The binder, a nanobody, covers a patch of loops, a short strand and a glutamate-rich helical stretch on a 4-fold beta flower domain-containing protein from Chloroflexota. This surface mixes acidic side chains with arginines and an exposed tryptophan. All structures and binding outcomes here come from predictions, not from measurements.

Target sequence: MKPIYSTNGEWVALIREGHLYDTRGDWIGWLEGRDIYTRDGEYAGFLSHDGRILHERVRRQRPRRPAPPTPPRIRPPSKVPLAPLFAEQPWNLVDVFEEAPEVFKYISDLRPDWEE

Starting nanobody: QVQLQESGGGSVQAGGSLTLSCAASGYTSGINRMGWFRQAPGKENEGVAAIKFDDGSTTYADSVKGRFTISRDNAKDTVYLRMNSLKPEDTAIYYCASEVRDRRRGYSKSYWGQGTQVTVSS

Here is the predicted structure of the unmutated complex.
Amino acid sequence: MKPIYSTNGEWVALIREGHLYDTRGDWIGWLEGRDIYTRDGEYAGFLSHDGRILHERVRRQRPRRPAPPTPPRIRPPSKVPLAPLFAEQPWNLVDVFEEAPEVFKYISDLRPDWEE
Amino acid sequence: QVQLQESGGGSVQAGGSLTLSCAASGYTSGINRMGWFRQAPGKENEGVAAIKFDDGSTTYADSVKGRFTISRDNAKDTVYLRMNSLKPEDTAIYYCASEVRDRRRGYSKSYWGQGTQVTVSS
């Protein structure tokens, strides 16, 4: 299970077995290689080599992808390692969790765990 | 509605200069940054230069450092890209982009213009 951090060092997501989860363990998307798709099959960005989820500032249209079968919820860890110190990304890239986390429409950070 | 209007593109000989401008309008919250990116045929988008509106700090792609200068008119929401010592590899469509804060959500959103062509002949 790999924690994902925003550029400012906040823990924002988890990756397990090619799937992306919010910090409460709810499924919010998946990976194809380093490309990341939302539950609705929309391209959301990519996993950078330094472990951030980034996308182009000026997005180009990408085809929708069929979603995989819904994976089970996971139990998130109670704590995660400290975030790395991130280098500034090029101007043409933005951090998805800083600019537009709502593209992952199913983030449940305001919902009690029993509703998931 | 946020709108960006680019101008100043055109054709020049290698070693020449051009200045691009971009005017922003229609936003209801403050602008965090404005800047330029470019796309040549068959290449990925490349961020060229950006300026932060809060402190005036600037960033540049390595490929343009020392040749290009981004600046801002403090009285207007207008940025300029002065391009000197132009090379054929600078040929691209240049797009202006702005990062506008959404105060209600604490996030920002990016907007961009239609682009302006810069062509540099050898």
């Amino acid at each position: 299970m790999k924690p994902i951090y925003s550029t400012n060092g906040e823990w924002v997501a988890l990756i397990r077995e090619g799937h992306l989860y919010d910090t409460r363990g709810d499924w919010i998307g998946w990976l194809e290689g380093r490309d990341i798709y939302t539950r609705d099959g929309e391209y959301a960005g990519f996993l950078s080599h330094d472990g951030r989820i980034l996308h182009e500032r000026v997005r180009r249209q990408r085809p929708r992808r069929p979603a995989p079968p819904t994976p089970p919820r996971i139990r998130p860890p109670s704590k995660v390692p400290l975030a790395p110190l991130f280098a500034e990304q090029p101007w043409n890239l933005v951090d998805v969790f800083e600019e537009a986390p709502e593209v992952f429409k199913y983030i449940s950070d305001l919902r009690p765990d029993w509703e998931e | 509605q946020v709108q960006l209007q680019e101008s100043g593109g055109g054709s020049v000989q290698a070693g020449g200069s051009l200045t691009l401008s971009c005017a922003a309008s229609g936003y209801t919250s403050g602008i965090n940054r404005m800047g330029w990116f470019r796309q040549a045929p068959g290449k990925e988008n490349e961020g060229v230069a950006a300026i932060k509106f809060d402190d005036g700090s600037t960033t540049y792609a390595d490929s343009v450092k020392g040749r290009f200068t981004i600046s801002r008119d403090n009285a207007k929401d207008t940025v300029y890209l002065r391009m000197n010592s132009l090379k054929p590899e600078d040929t691209a469509i240049y797009y202006c982009a702005s990062e506008v804060r959404d105060r209600r959500r604490g996030y920002s959103k990016s907007y961009w213009g239609q682009g302006t062509q810069v062509t540099v002949s050898s």

Residues are numbered sequentially along each chain, not by an antibody scheme. In the starting model, the binder's CDR3 meets target Arg57 through Glu99 and Ser110, and lays Tyr107 against the helical stretch. Binder Arg33 and Ala50 rest on target Trp91, while framework residues Phe37 and Gln39 reach target Val58 and Arg60. Substitutions are always in the binder, and each variant is compared with the working design, the best so far, which is initially this nanobody.

Thr59→Asn in CDR2 with Ser110→Lys in CDR3 is predicted to impair binding severely. Thr59 has no persistent target contact, whereas Ser110 hydrogen-bonds to target Arg57 and Glu99. A lysine there would bring positive charge close to the arginine. That repulsion is only an inference, because the variant yields no reliable bound model.

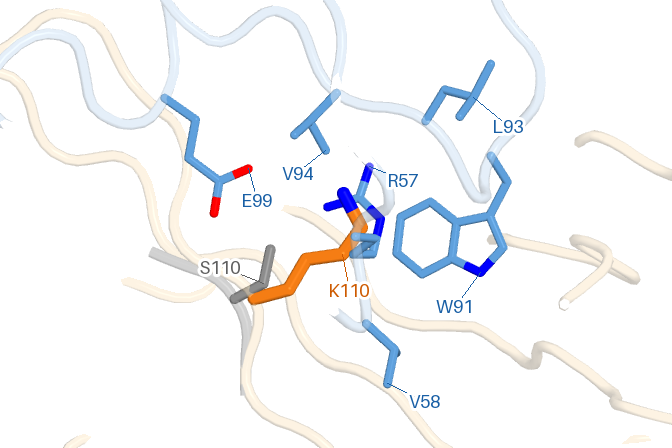
Ser110→Lys near target Arg57 and Glu99, overlaid on the earlier pose, with the old side chain gray, the new one orange and target residues blue. Throughout, dashed lines are the polar contacts of just the one model drawn; the text goes by what most predictions agree on, which may be fewer bonds.

With Arg33→Trp and Met34→Val in CDR1, predicted affinity decreases sharply. Arg33 lies against target Trp91, despite the like charge of nearby target Arg57, and Met34 only grazes that tryptophan. The new pair removes the repulsion, but a rigid indole may fit less well than a flexible arginine. No dependable pose is available to check this.

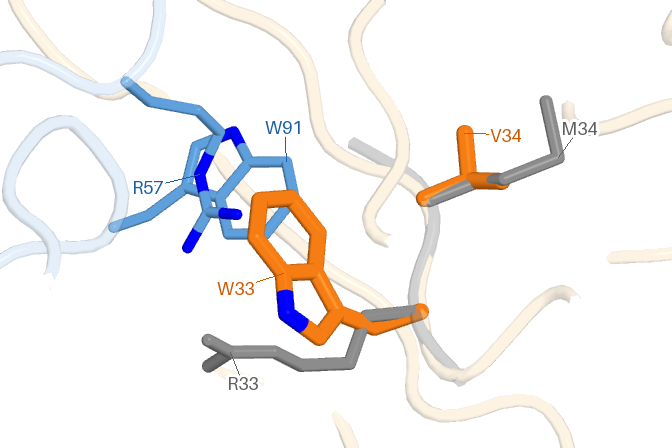
Arg33→Trp and Met34→Val beside target Arg57 and Trp91, overlaid on the earlier pose.

Gly35→Arg in CDR1 and Ser108→Asn in CDR3 together come out far behind in the prediction. Gly35 just brushes target Trp91, and Ser108 is at the edge of contact with target Glu98 and Glu99. The variant's placement is uncertain, but a long charged side chain could crowd the tryptophan where glycine leaves space.

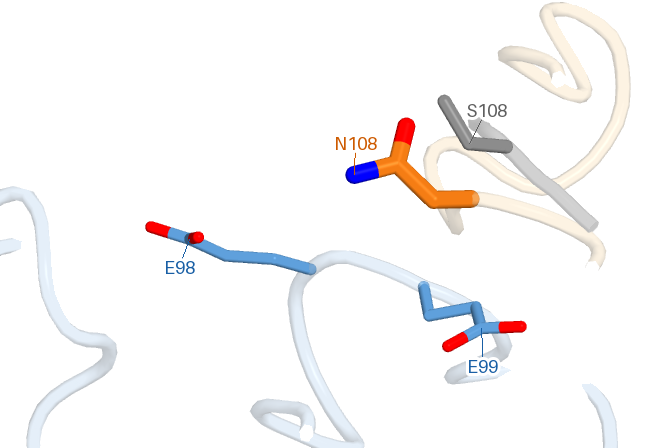
Ser108→Asn near target Glu98 and Glu99, superimposed on the earlier pose.

The CDR3 pair Glu99→Ala and Ser110→Asn is predicted to bind much worse. Both original residues engage target Arg57, the glutamate through a salt bridge and the serine through a hydrogen bond. Alanine cannot form that bridge, and asparagine supplies no replacement charge. This may be why no convincing complex emerges.

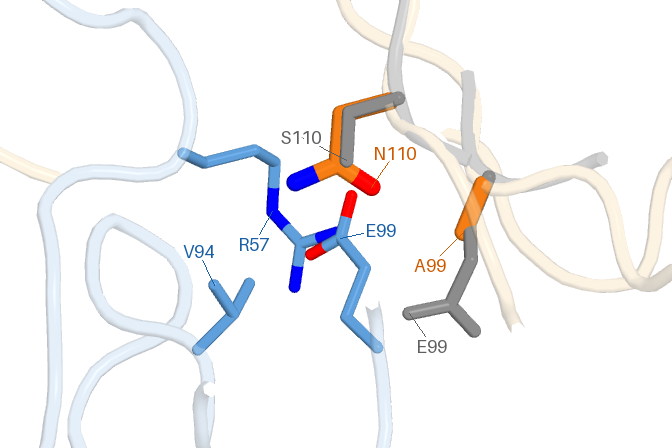
Glu99→Ala and Ser110→Asn with target Arg57, Val94 and Glu99, overlaid on the earlier pose.

For Glu99→Gln with Val100→Thr, also in CDR3, predicted binding is greatly reduced. Both substitutions roughly preserve shape, and Val100 has no lasting contact with the target. Glutamine, however, lacks the charge that pairs binder Glu99 with target Arg57. The missing salt bridge is the likelier cause, although the variant has no trustworthy pose.

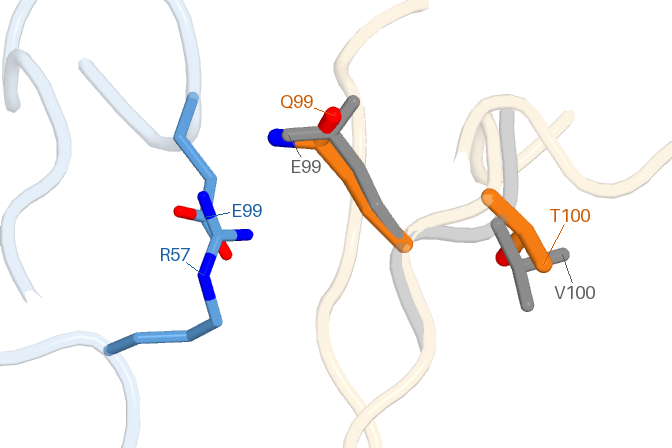
Glu99→Gln and Val100→Thr with target Arg57 and Glu99, placed on the earlier pose.

Combining Gly35→Asn with Tyr107→His produces a large drop in predicted affinity. The tyrosine ring lies across target Glu98, Glu99 and Pro101, and histidine would cover less of that surface. Asparagine meanwhile adds polar bulk near target Trp91. The new contacts cannot be established, and either change could be responsible.

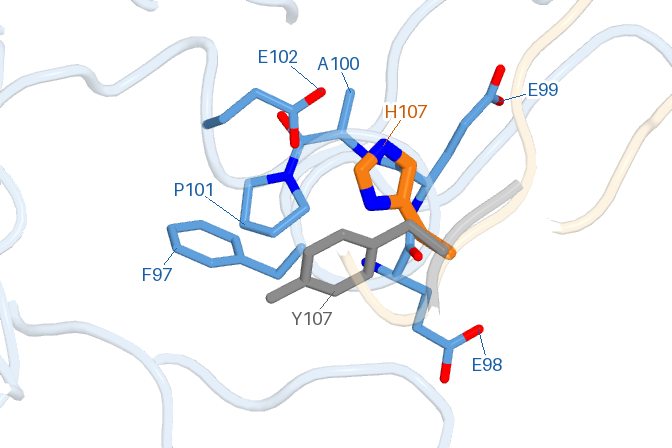
Tyr107→His beside target Glu98, Glu99 and Pro101, overlaid on the earlier pose.

Ala50→Ile in CDR2 with Tyr107→Leu is predicted to impair binding, by a clear though more moderate margin. Ala50 meets target Trp91 with a single methyl group, so branched isoleucine may be too large. Leucine offers the acidic helix neither a flat ring nor a polar group. The model settles on no firm arrangement.

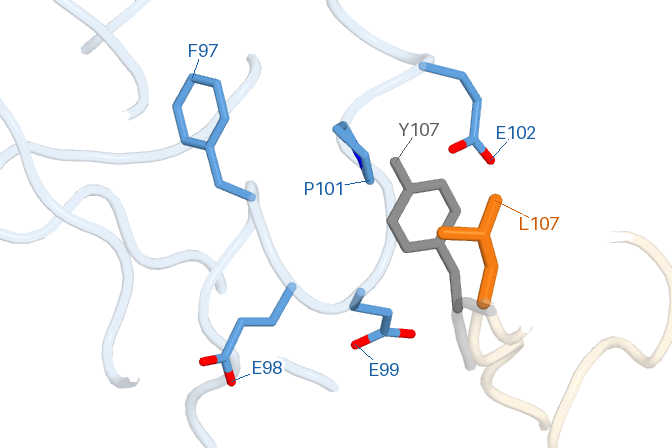
Tyr107→Leu near target Glu98, Glu99 and Pro101, superimposed on the earlier pose.

A variant carrying Tyr107→Arg and Ser110→Gly comes out well behind in the prediction, by a large margin. Arginine could in principle suit the target glutamates that Tyr107 touches. Glycine, however, removes the hydroxyl that serine offers target Arg57 and may loosen CDR3. Without a reliable complex, the two effects cannot be separated.

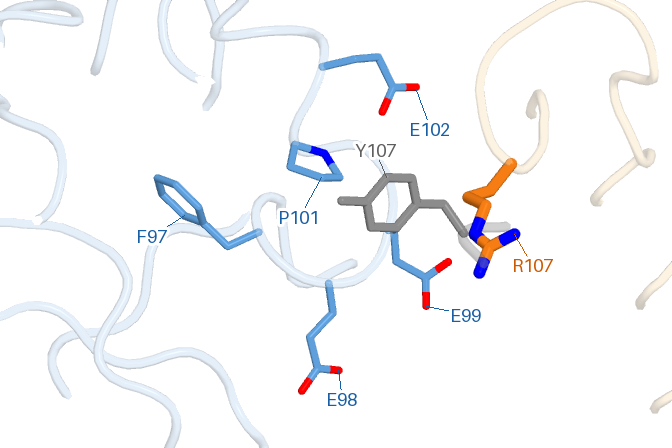
Tyr107→Arg with target Phe97, Glu98, Glu99, Pro101 and Glu102.

Predicted affinity decreases steeply with Ala50→Lys and Tyr107→Phe. Phenylalanine retains the ring that rests on target Pro101 and its neighbours, losing only a hydroxyl. Lysine is the more drastic change, putting a long charged chain where alanine sits against target Trp91. It is the more plausible cause, but the binding mode is unresolved.

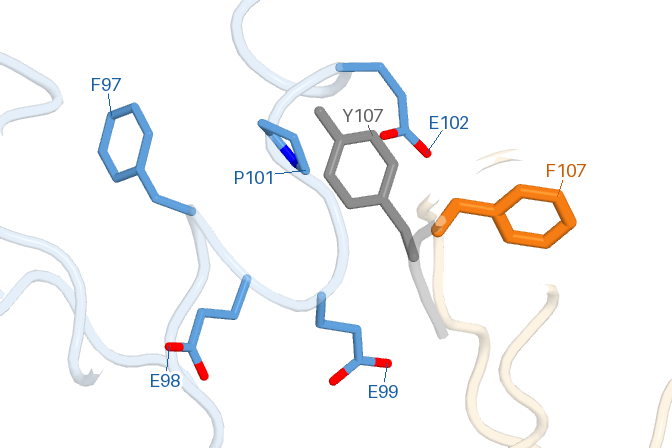
Tyr107→Phe beside target Glu98, Glu99 and Pro101, placed on the earlier pose.

Ala50→Phe paired with Ser108→Lys is predicted to bind far worse. Lysine might seem a good match for target Glu98 and Glu99, which Ser108 only skims, and phenylalanine might stack on target Trp91. No credible pose supports either contact. The ring may simply need more room than the alanine site provides.

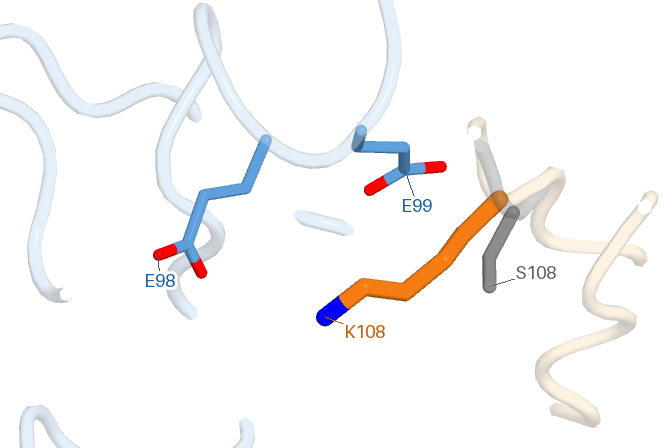
Ser108→Lys near target Glu98 and Glu99, overlaid on the earlier pose.

When Ser29→Phe in CDR1 accompanies Glu99→Gln, predicted binding is strongly reduced, and the complex is again poorly defined. Ser29 makes no consistent target contact, while binder Glu99 forms the salt bridge to target Arg57. Glutamine has now fared badly with two different partners, which suggests that this position needs its charge.

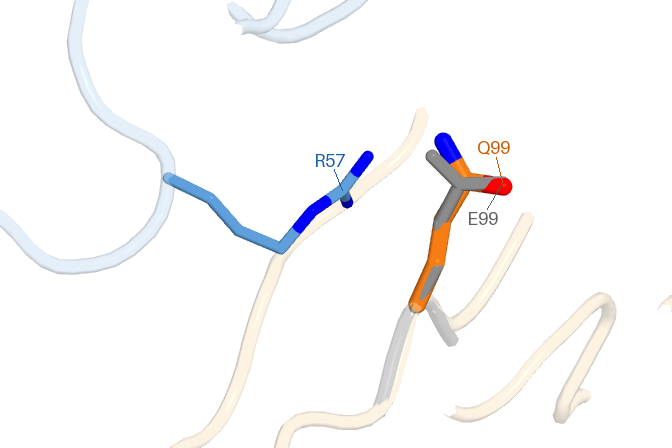
Glu99→Gln next to target Arg57, superimposed on the earlier pose.

Gly35→Trp with Ala50→Trp is predicted to impair binding heavily. The two small residues both adjoin target Trp91, the glycine lightly and the alanine more closely. Two added indoles would probably fill the space that the target's own ring occupies, though no well-defined pose confirms a clash.

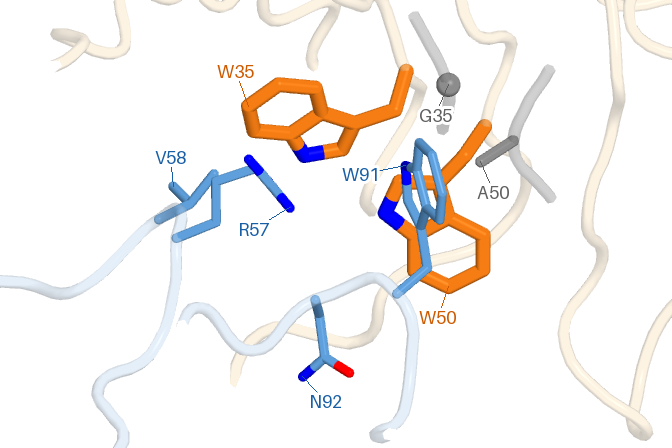
Gly35→Trp and Ala50→Trp with target Arg57, Val58, Trp91 and Asn92.

With Asp102→Asn and Ser108→Val in CDR3, predicted affinity increases greatly. Where serine made only glancing contact, Val108 presses against target Glu98, and their backbones share a hydrogen bond. Binder Arg101 gains a salt bridge to the same glutamate, while Tyr107 leaves target Pro101. Valine favors an extended backbone and may hold the loop in position for this pairing. Binder residue 102 has no stable contact before or after, but removing its charge near an acidic surface could also help, so the credit cannot be divided. Both substitutions enter the working design.

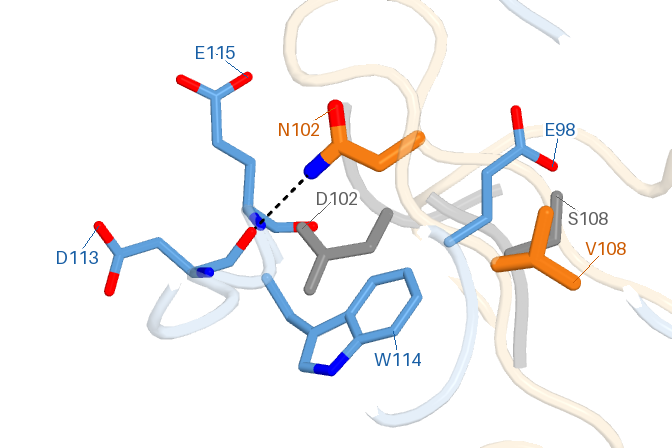
Ser108→Val and Asp102→Asn with target Glu98, Asp113, Trp114 and Glu115, the old binder overlaid on the new pose.

On this background, Ala50→Tyr with the CDR3 substitution Lys109→Asn comes out far behind in the prediction. Lys109 lies along target Trp114 in the working design, a contact that the shorter asparagine may not reach. Tyrosine once more enlarges the residue facing target Trp91. Both explanations are tentative, as the variant cannot be placed with confidence.

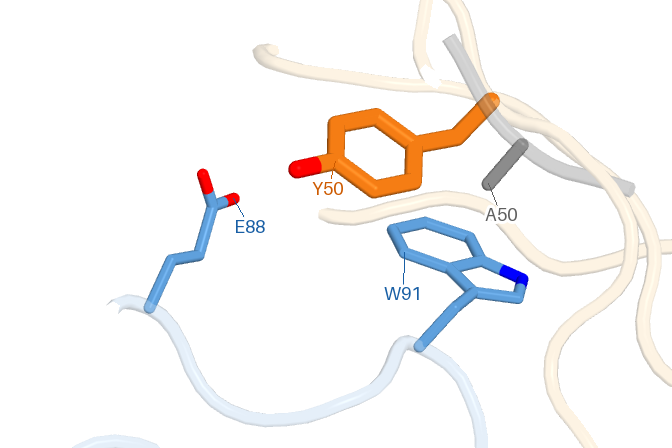
Ala50→Tyr beside target Glu88 and Trp91.

Lys52→Tyr in CDR2 together with Tyr107→His is predicted to bind much worse. Lys52 forms a salt bridge with target Glu88 that neutral tyrosine cannot reproduce. Tyr107 now rests on target Glu98, Pro112 and Trp114, where histidine would offer a smaller ring. Either loss could matter, and the model gives no dependable view of the new contacts.

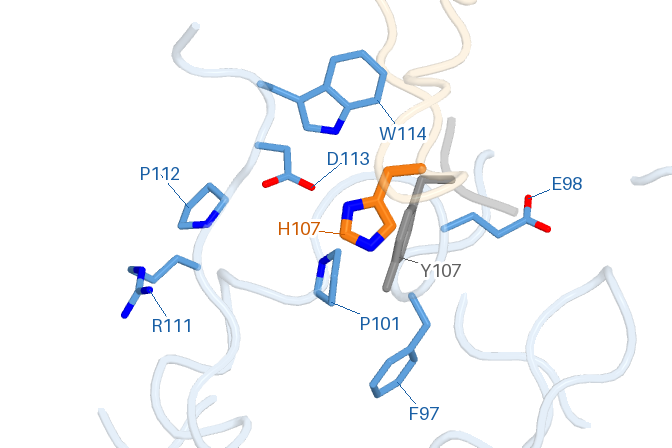
Tyr107→His with target Glu98, Pro101, Pro112 and Trp114.

Tyr107→Arg with Ser110→Asp is predicted to improve binding by a clear margin. Arg107 gives up the tyrosine's contacts with target Pro112 and Trp114 but stays against target Glu98. It also touches target Pro101, hydrogen-bonds to the backbone of target Glu98 and Glu99, and forms a salt bridge with target Glu102. Asp110 turns the serine's hydrogen bond to target Arg57 into a salt bridge, at the cost of sitting near target Glu99.

Each new residue thus finds an opposite charge, which plausibly explains the gain. Arg107 also appeared in a variant that fared poorly, but with Gly110 and without Asn102 and Val108, so its value may depend on the rest of the loop. Both substitutions are carried into the working design.

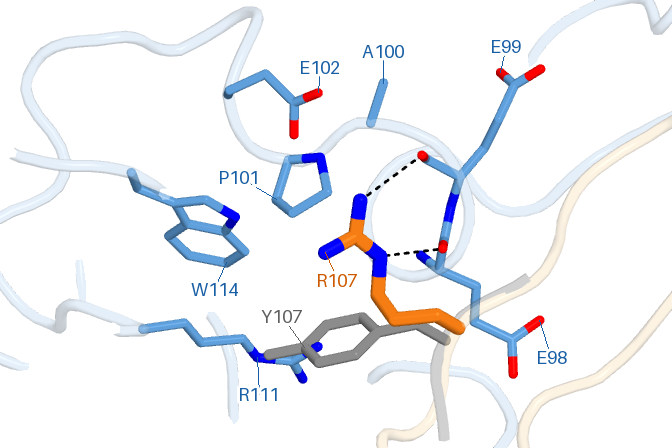
Tyr107→Arg with target Glu98, Glu99, Pro101 and Glu102.

For Glu99→Gln with the reversion Arg107→Tyr, predicted binding is greatly reduced. Gln99 escapes the like charge of target Glu88 but loses the salt bridge to target Arg57, and only grazes both. Tyr107 rests on target Pro101 and Trp114 without the arginine's salt bridge or hydrogen bonds. Elsewhere, binder Asn102 gains contact with target Trp114, but binder Ala49 loses its backbone hydrogen bond to target Trp91 and binder Arg101 its salt bridge to target Glu88. The added packing apparently does not make up for the lost polar contacts.

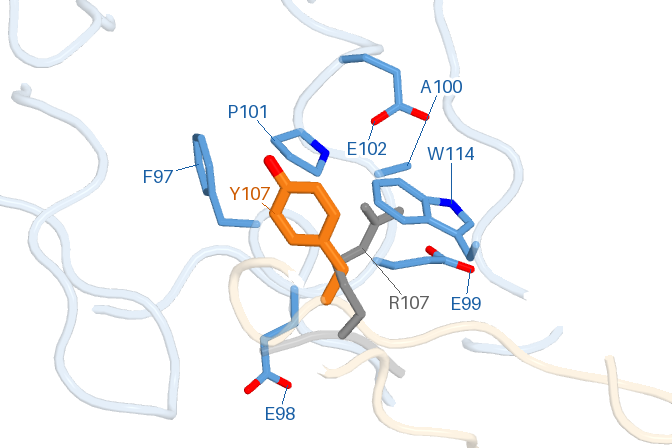
Arg107→Tyr with target Glu98, Pro101, Glu102 and Trp114.

The best design overall carries Asp102→Asn, Tyr107→Arg, Ser108→Val and Ser110→Asp, all in CDR3. It is predicted to bind far better than the starting nanobody, and its interface is modelled with confidence.

Final nanobody: QVQLQESGGGSVQAGGSLTLSCAASGYTSGINRMGWFRQAPGKENEGVAAIKFDDGSTTYADSVKGRFTISRDNAKDTVYLRMNSLKPEDTAIYYCASEVRNRRRGRVKDYWGQGTQVTVSS

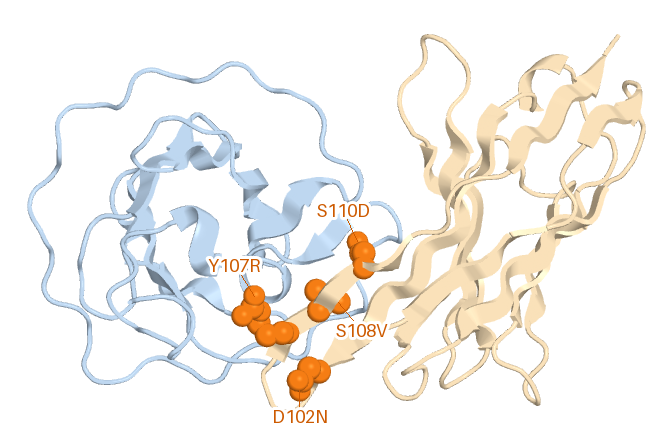
The whole final complex, with the target pale blue, the binder pale orange and the side chains that differ from the start as orange spheres.

The predictions favor a binder that matches this target's charges locally while leaving room for its Trp91. Target Arg57 is best met by acids, here binder Glu99 and Asp110. The target's helical glutamates suit long basic side chains, with binder Arg101 reaching Glu98 and Arg107 reaching Glu102, alongside a compact, branched Val108 whose backbone pairs with target Glu98. Binder Arg33, Lys52 and Arg101 supply positive charge to target Glu88. The framework contributes too: Phe37 and Trp112 lie against target Arg57 and Val58, Glu44 pairs with target Arg60, and backbone hydrogen bonds secure target Trp91 and Asn92.

Around target Trp91, the models favor keeping binder Gly35 and Ala50 small, since every variant that enlarges either is predicted to bind worse. They also argue against neutralizing binder Glu99, putting lysine or glycine at binder position 110, or replacing binder Arg33 or Lys52 with an aromatic residue. Because substitutions were always tested in pairs, these preferences are inferences, firmest where the same pattern recurs with different partners.